How does a nanobody grip a surface made largely of aliphatic, aromatic and methionine side chains? Such groups offer few directional bonds, so a partner has to match their shape while accommodating the backbone and scattered charges around them. That was the problem posed by a site on an APCDD1 domain-containing protein from Microbulbifer. Every structure and outcome here was computed, and none was measured in an experiment.

The target sequence: MYKLTAIAVAGLLATSVTQARSLSSELVGQWQSQCKKASGRYLQVISHFSEAGDYKAKSAFYTDAGCKAPMGMEIVSTGKYRLGSLLTTPGGDQAQEIDLEVRELHSGGMTLPGVGEQVYQIIAIIDGRLVFGDAPGLPAVTGGQRPTKLNKNFYSNKQ

The starting nanobody: DVQLVESGGGLVQAGGSLRLSCAASGFTKYFPGDYWGRQAPGKGREWVSGISLSGGSKAYASSVKGRFTISRDNAKNTLYLQMNNLKPEDTALYYCAKVGFDFALHPYWGQGTQVTVSS

Computed backbone of the complex, before any changes:
Amino acid sequence: MYKLTAIAVAGLLATSVTQARSLSSELVGQWQSQCKKASGRYLQVISHFSEAGDYKAKSAFYTDAGCKAPMGMEIVSTGKYRLGSLLTTPGGDQAQEIDLEVRELHSGGMTLPGVGEQVYQIIAIIDGRLVFGDAPGLPAVTGGQRPTKLNKNFYSNKQ
Amino acid sequence: DVQLVESGGGLVQAGGSLRLSCAASGFTKYFPGDYWGRQAPGKGREWVSGISLSGGSKAYASSVKGRFTISRDNAKNTLYLQMNNLKPEDTALYYCAKVGFDFALHPYWGQGTQVTVSS
């Protein structure tokens, strides 16, 4: 339905930007991170978020800056996610709270420790790039306190 | 500066024991788990053992179960691997790692400490 006149000035108004800006529809799908240097190796993450609230993340490790020479030891995490409140970071970015519950965590045939962990985070999609907060909130040690800043230096593009 | 530094490697006869340590310094963020990996000569890399941040969950590769024990001293920010009944097949470069399973934590790897088990 098209909007009314006087105010329909400009159609999709500022309020619709705020009100409709939950990331749930944009988040759904598959994302691929940059090939990022980390401690002399390179990391690339392929992630998937379903409409039903499932996530999967595959962290792959490489010896080269092009992420072409795998070193093995990939880690696969699966579980549930739930979006929470919208917020504005101190730097002025619009972000959203996200909770993740790890249900499977493995590398090859080895189950890794961390199953059942809760992760309290924030996310944003800025110019089509998915970014997360700069550190997770982990209940066992931080009381679950979320990060207040986004890590814009490590982003993913939608596939 | 963020560092992971392994120590405790060396030459040992089969059936012997070694205890590896991994001292972590400069970390301002917590990781959900700490891990030991190894790379044997001419072979790929593998995870050997891991421990959750709380210490309540531990994992071991099938080849080391019952012989290796992972532990952590949170006050010293130090990870340990007790290796008993060592076999020549355990000869490898052993390294510790901090690896996240969220989307923001970059992994960190130590340089490693060599373990050589003579037959």

Numbering ran sequentially along each chain, with no antibody scheme. At the start, the binder's CDR3 lay against the target's strands, CDR1 and CDR2 met its loops, and framework residues Arg45, Trp47 and Trp109 gathered around target Met73. Each mutant was made from, and compared with, the best design so far, called the parent.

The first mutant changed binder Pro107 to Ala in CDR3. The proline had rested against target Ala38, Leu43 and Phe61, with a backbone hydrogen bond to Ser39. The edit was expected to enhance affinity, and this mutant became the parent. Alanine made only glancing contacts, but the backbones of binder Leu105 and Trp109 gained hydrogen bonds to target Lys36 and Ser39, respectively. Removing the rigid ring may have let the loop settle.

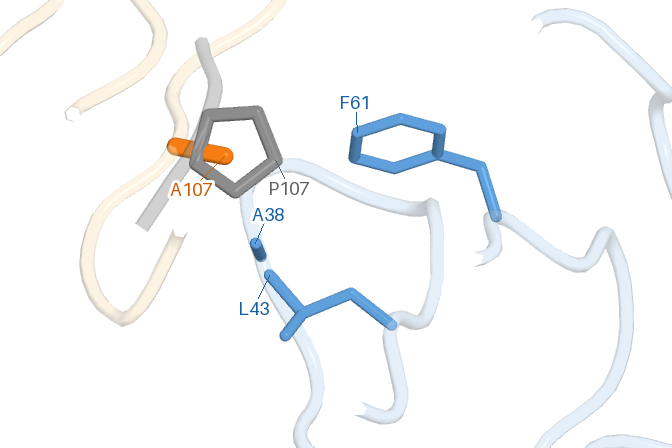
Pro107 to Ala, with the old side chain gray, the new one orange, and target Ala38, Leu43 and Phe61 blue. These views use one predicted model apiece and draw its polar contacts as dashes; the discussion ignores those that don't recur across predictions.

Next came Lys29 to Pro and Phe31 to Asp in CDR1, with Leu105 to Val and His106 to Leu in CDR3. The leucine had touched target Lys36, Val45 and Phe154, and the others the stretch from Asp134 to Pro136. The modelled interface deteriorated sharply. Binder Val105 moved to target Ser59, Ile75 and Ser77, and Leu106 to Phe154, while both edited CDR1 residues lost contact. Releasing that stretch without enough compensation was a possible cause.

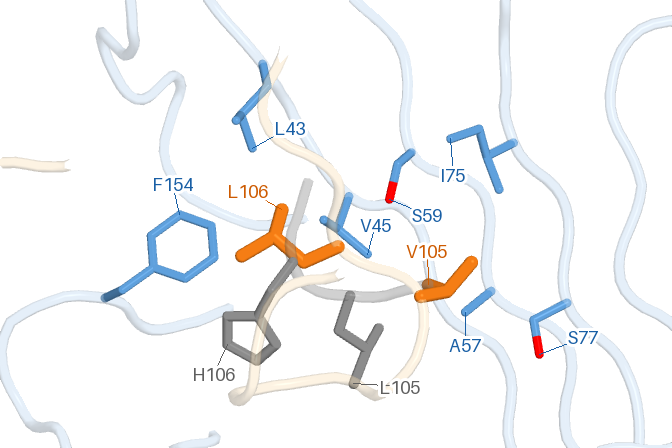
Leu105 to Val and His106 to Leu near target Ser59, Ile75, Ser77 and Phe154, with the old binder laid onto the new pose.

Another mutant combined Phe31 to Ile, Gly50 to Trp, Ile51 to Met and Ala107 to Trp. Binder Phe31 had leaned on target Pro136, whereas the two CDR2 residues and Ala107 had only brushed the surface. This set was predicted to be very harmful. The new tryptophans reached target Pro113 and Gly114, and Phe61 and Ile75, but the pose shifted and binder Trp47 lost its hydrogen bond to target Met73. The added bulk probably displaced the nanobody.

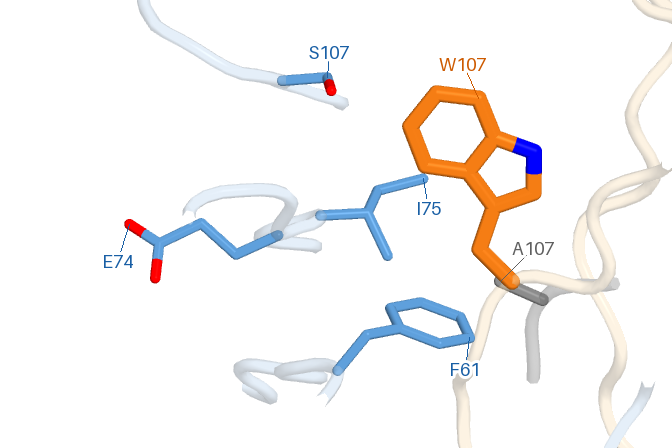
Ala107 to Trp near target Phe61 and Ile75, with the old binder laid onto the new pose.

Within CDR3, Val99 to Phe, Gly100 to Val, Ala104 to Gly and His106 to Leu were tried together. Val99 had touched target Phe61, His106 had hydrogen-bonded to the backbone of target Asp134, and the other two had no lasting partners. The combination was expected to reduce affinity. Phe99 met target Ile75, and Val100 and Leu106 met Pro136, but hydrogen bonds to target Asp134 and Ser39 disappeared. The nonpolar gains apparently did not repay those losses.

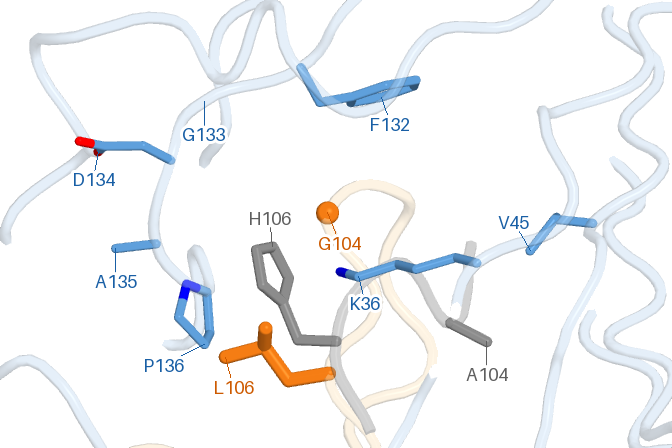
His106 to Leu and Ala104 to Gly, with target Lys36, Phe132, Asp134 and Pro136.

Leu53 to Phe and Ser57 to Trp in CDR2 then accompanied Ala104 to Thr and Leu105 to Val. Binder Leu53 had contacted target Pro139 and Thr142, Ser57 had met Pro113, and Leu105 had bonded through its backbone to Lys36, while Ala104 was unengaged. Here the modelled interface deteriorated. Thr104 found target Ala135 and Pro136, but Phe53 only skimmed the surface, Trp57 gained no new partner, and the Lys36 bond vanished. The larger CDR2 side chains may have fitted poorly.

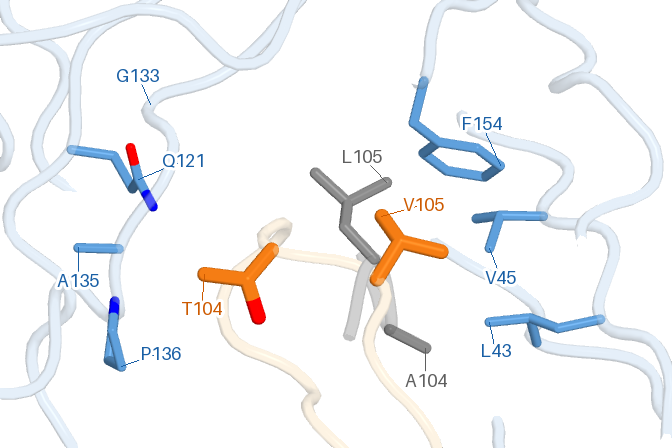
Leu105 to Val and Ala104 to Thr, with target Leu43, Val45, Ala135, Pro136 and Phe154.

The sixth mutant carried Lys29 to Ser, Tyr30 to Arg, Phe31 to Tyr and Val99 to Gly. The three CDR1 residues had lain along target Asp134, Ala135, Pro136 and Leu138, and the valine against Phe61. These edits were predicted to be harmful. Of the four, only Tyr31 held a contact, with target Leu138, so lost packing seemed the likely cost.

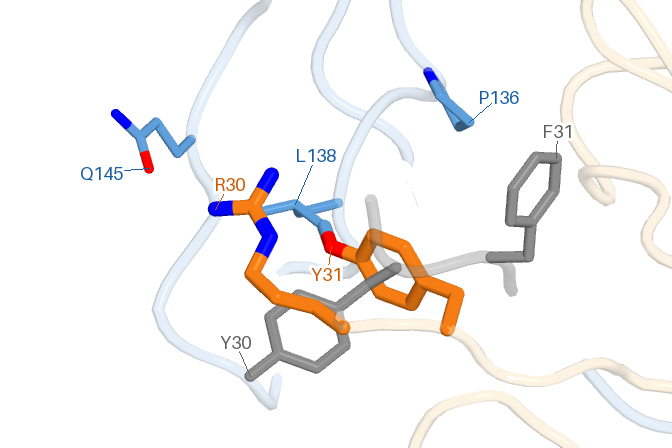
Tyr30 to Arg and Phe31 to Tyr, with target Pro136, Leu138 and Gln145.

Lys29 to Pro was then tested alone, removing a residue that had hydrogen-bonded to the backbone of target Asp134 and touched Ala135. The edit was predicted to be harmless, though no improvement, and the parent stayed. Proline made no lasting contact, but binder Tyr30 picked up target Thr142, and Phe101 picked up Glu117 and Val119. The lysine's bond appeared dispensable.

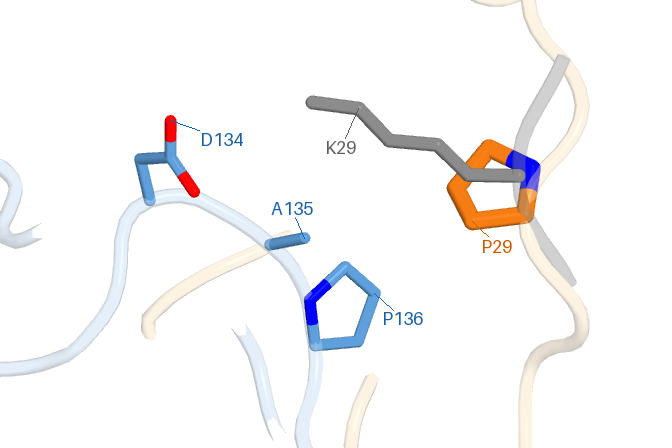
Lys29 to Pro beside target Asp134, Ala135 and Pro136.

Lys29 to Pro returned alongside Val99 to Phe, His106 to Asp and Ala107 to Pro. The lysine and histidine had both bonded to target Asp134, the valine had met Phe61, and the alanine had grazed Ala38, Ser39 and Leu43. Affinity was expected to fall. Asp106 formed a salt bridge with target Lys36, yet binder Leu105 lost its backbone bond to that same lysine. This fitted the idea that proline at 107 constrained the loop, without isolating it.

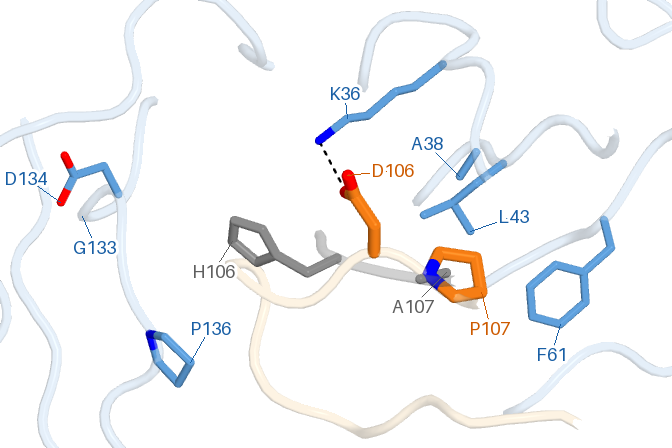
His106 to Asp and Ala107 to Pro, with target Lys36, Ala38, Leu43, Phe61 and Asp134.

The ninth mutant joined Pro32 to Phe in CDR1 with Phe103 to Gly, Leu105 to Val and His106 to Leu. Pro32 had scarcely reached the target, whereas Phe103 had nestled among target Ser47, Phe49, Tyr55, Ala57, Leu100 and Phe132. Binder Leu105 had met target Lys36, Val45 and Phe154, and His106 the stretch from Asp134 to Pro136. The modelled interface improved, and all four edits were carried forward.

In a shifted pose, Phe32 lay against target Val102, Leu105, Gly114 and Val119. Binder Val105 touched target Tyr55 and Ser77 and made a backbone hydrogen bond to Ser59, while Leu106 met target Lys36, Leu43 and Phe154. Binder Tyr35, Arg45 and Trp47 also formed new hydrogen bonds. Since Val105 and Leu106 had both appeared in losing mutants, context evidently mattered. Perhaps removing one ring and adding another allowed a different seating.

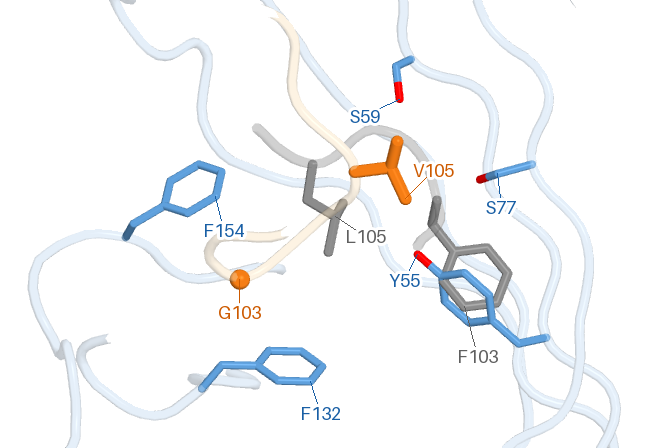
Leu105 to Val and Phe103 to Gly near target Tyr55, Ser59, Ser77, Phe132 and Phe154, with the old binder laid onto the new pose.

On this parent came Phe27 to Arg, Gly50 to Lys, Ile51 to Met and Leu106 to Phe. Phe27 in CDR1 had no stable partner, the CDR2 pair had grazed target Pro113, and Leu106 had sat among target Lys36, Leu43 and Phe154. The set was expected to reduce affinity greatly. Lys50 bonded to the backbone of target Gly114, but the pose moved, Phe106 kept only Leu43, and binder Tyr35 lost its bond to target Pro113. Crowding at 50 or 106 was plausible.

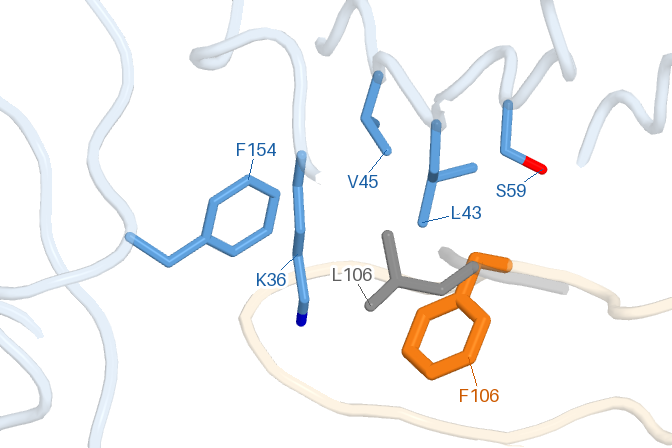
Leu106 to Phe among target Lys36, Leu43, Val45, Ser59 and Phe154.

A single edit, Phe31 to Glu, replaced a ring that only brushed target Leu138. It was predicted to be very harmful. Glutamate brushed the same residue, while binder Tyr30, Phe101 and Val105 lost contacts with target Leu138, Gln121 and Ser77, respectively. The position's own contacts did not explain so large an effect, but the ring may have supported the binder's loops.

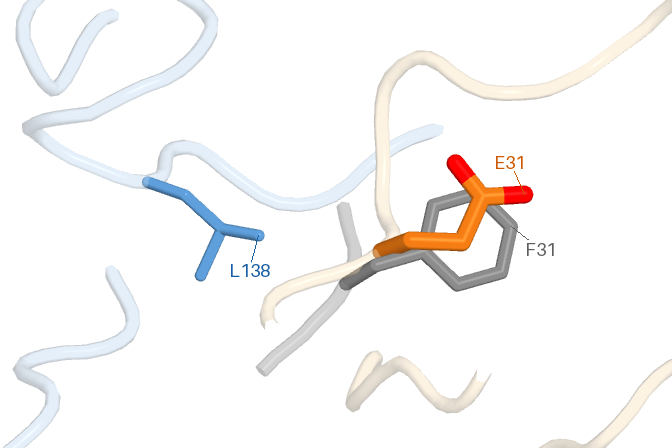
Phe31 to Glu beside target Leu138.

Gly56 to Ser altered a CDR2 position that had no regular contact with the target. The modelled interface was essentially unchanged, and the parent was retained. Serine found no partner either, which probably explained the indifference.

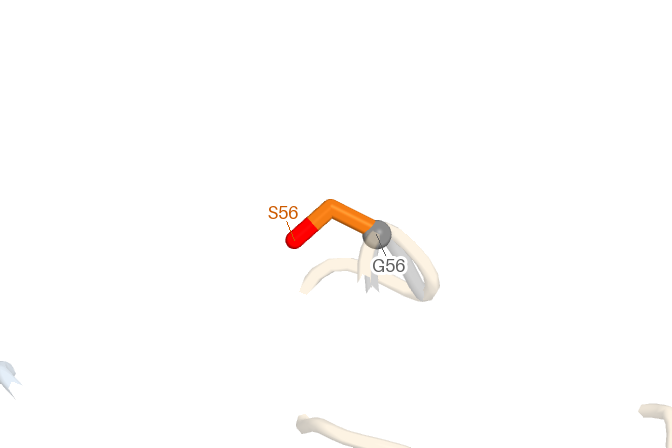
Gly56 to Ser, with no target residue close enough to draw.

Nearby, Lys58 to Thr replaced a residue at the fringe of target Pro113. This was predicted to be harmless, without gain, and was not kept. Threonine made the same faint contact, and although binder Tyr30 let go of target Leu138, the lysine's charge seemed unimportant.

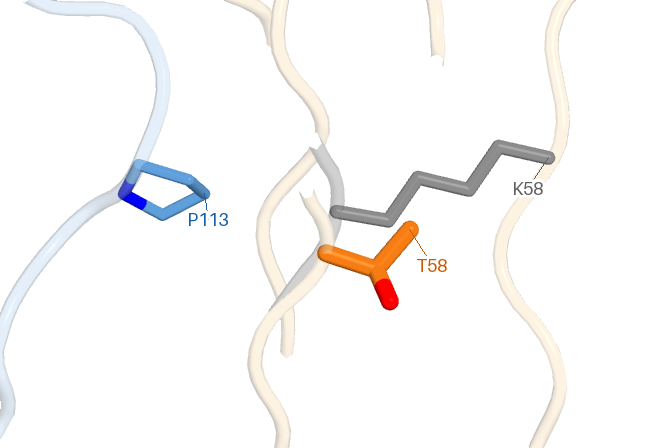
Lys58 to Thr beside target Pro113.

Ser57 to Val changed another residue that lightly touched target Pro113. The edit was expected to reduce affinity. Valine sat more firmly on that proline, and contacts appeared elsewhere, so the contacts offered no explanation. Conceivably this position preferred a hydroxyl that could interact with water or its own loop.

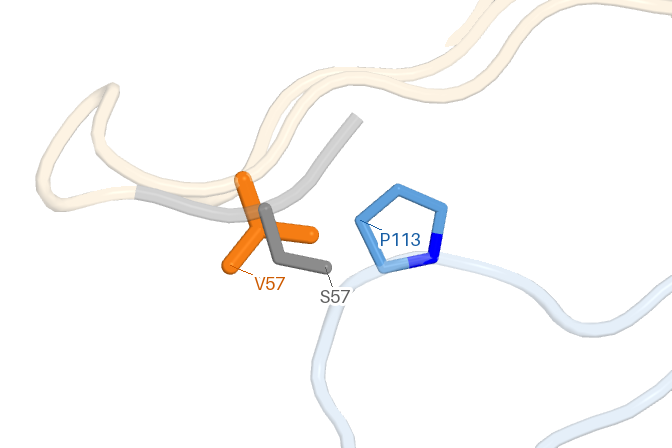
Ser57 to Val beside target Pro113.

The next mutant combined Asp34 to Met in CDR1, Leu53 to Lys, Ser57 to Thr and Gly100 to Val. Among the old residues, only the serine had even a faint contact, with target Pro113. The set was predicted to be helpful and gave the new parent. Lys53 formed a salt bridge with target Glu117, and Thr57 rested on Pro113 while retaining a hydroxyl. Met34 and Val100 stayed unengaged. The charge pair was an attractive explanation, though no mutant isolated it.

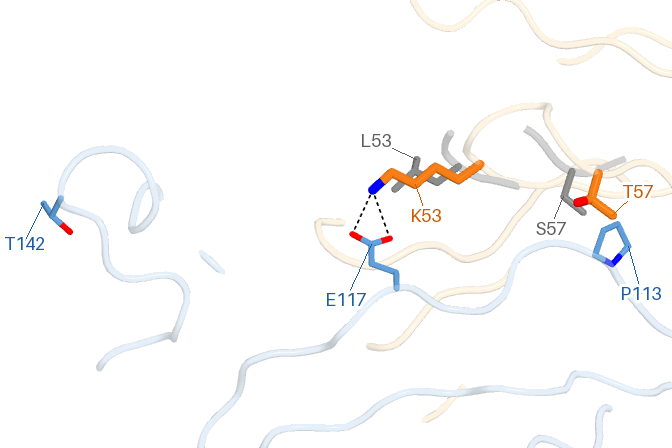
Leu53 to Lys and Ser57 to Thr, with target Pro113, Glu117 and Thr142.

Phe32 to Val, Tyr35 to Ala, Ser52 to Tyr and Leu106 to Ile followed. Phe32 had covered target Val102, Leu105 and Gly114, and Tyr35 had held Leu112 and Pro113. Ser52 in CDR2 had skimmed that same loop, and Leu106 had met target Lys36, Leu43 and Phe154. The modelled interface deteriorated severely. The pose shifted, Val32 and Ala35 lost contact, and Ile106 kept only target Leu43. Tyr52 reached target Pro113 and Gly114, but probably could not replace the two CDR1 rings.

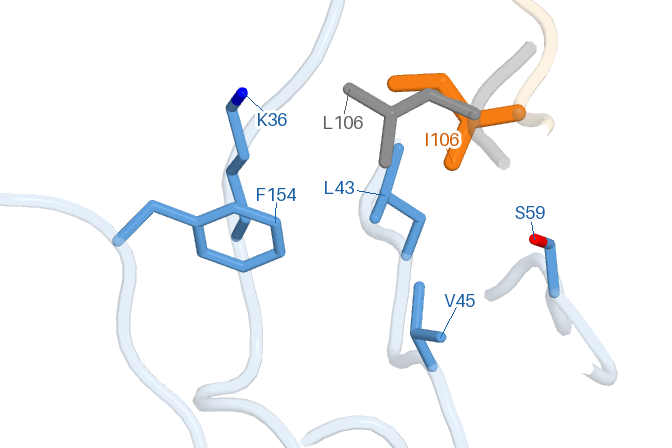
Leu106 to Ile among target Lys36, Leu43, Val45, Ser59 and Phe154.

Ile51 to Val shortened a CDR2 side chain that just reached target Pro113. Predicted affinity held steady, and so did the parent. Valine touched the proline just as lightly, suggesting that the extra carbon had contributed little.

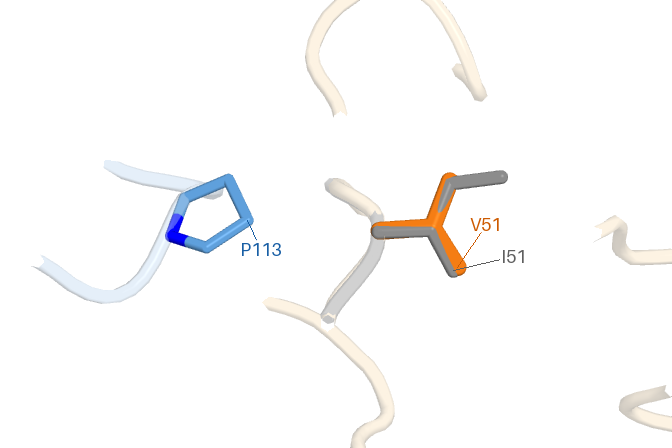
Ile51 to Val beside target Pro113.

Phe31 to His, Tyr35 to Trp, Val99 to Leu and Leu106 to Trp were also combined. Phe31 had grazed target Glu117, Tyr35 had bonded to the Pro113 backbone, Val99 had touched Ile75, and Leu106 had met Lys36, Leu43 and Phe154. A large loss of affinity was predicted. Trp35 and Leu99 widened their nonpolar contacts, and binder Asp102 gained a salt bridge with target Lys36. However, the tyrosine's hydrogen bond was gone, and Trp106 left target Lys36 and Phe154 for Ala38 and Phe61. The larger side chains may have touched more while fitting less well.

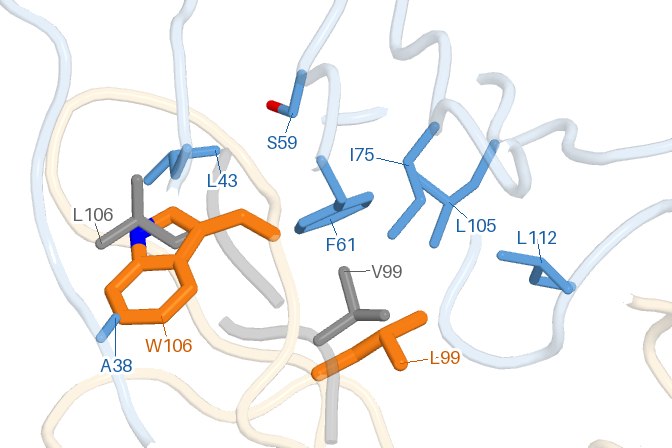
Leu106 to Trp and Val99 to Leu, with target Ala38, Leu43, Phe61, Ile75 and Leu112.

The best design overall was therefore the fifteenth mutant. It carried Pro32 to Phe, Asp34 to Met, Leu53 to Lys, Ser57 to Thr, Gly100 to Val, Phe103 to Gly, Leu105 to Val, His106 to Leu and Pro107 to Ala. Its interface was modelled with confidence and predicted to be far better than the starting one.

Its sequence: DVQLVESGGGLVQAGGSLRLSCAASGFTKYFFGMYWGRQAPGKGREWVSGISKSGGTKAYASSVKGRFTISRDNAKNTLYLQMNNLKPEDTALYYCAKVVFDGAVLAYWGQGTQVTVSS

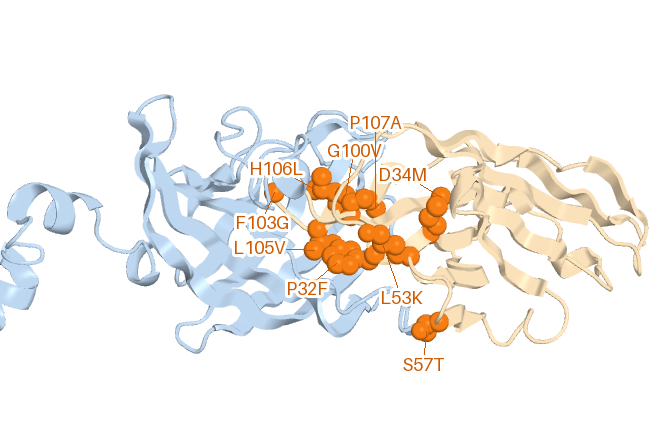
The final complex, with the target pale blue, the binder pale orange, and side chains that differ from the start as orange spheres.

So what did this target want? Along its strands, the predictions favored modest aliphatic side chains in CDR3: Val99 on target Ile75, Val105 on Tyr55, Leu106 among Lys36, Leu43 and Phe154, and Ala107 by Phe61. Only the alanine's benefit was isolated, and Val105 and Leu106 succeeded only in company with Gly103 and Phe32. Aromatic binder residues covered the surrounding nonpolar surface, with Phe32 on target Val102 and Leu105, Phe101 on Leu100, Val119 and Phe132, and Trp47 and Trp109 around Met73. At the target loop bearing Pro113 and Glu117, the favored design offered a hydrogen-bonding Tyr35, a small hydroxyl side chain at 57 and a positive charge at 53.

The predictions argued against glutamate at binder position 31, valine at 57 and proline at 107. More tentatively, because the edits came in groups, they disfavored other replacements of Phe31, bulk at 50, large rings at 106 or 107, and giving up Phe32 or Tyr35. Additional contacts often failed to help when they came at the expense of existing hydrogen bonds and fit.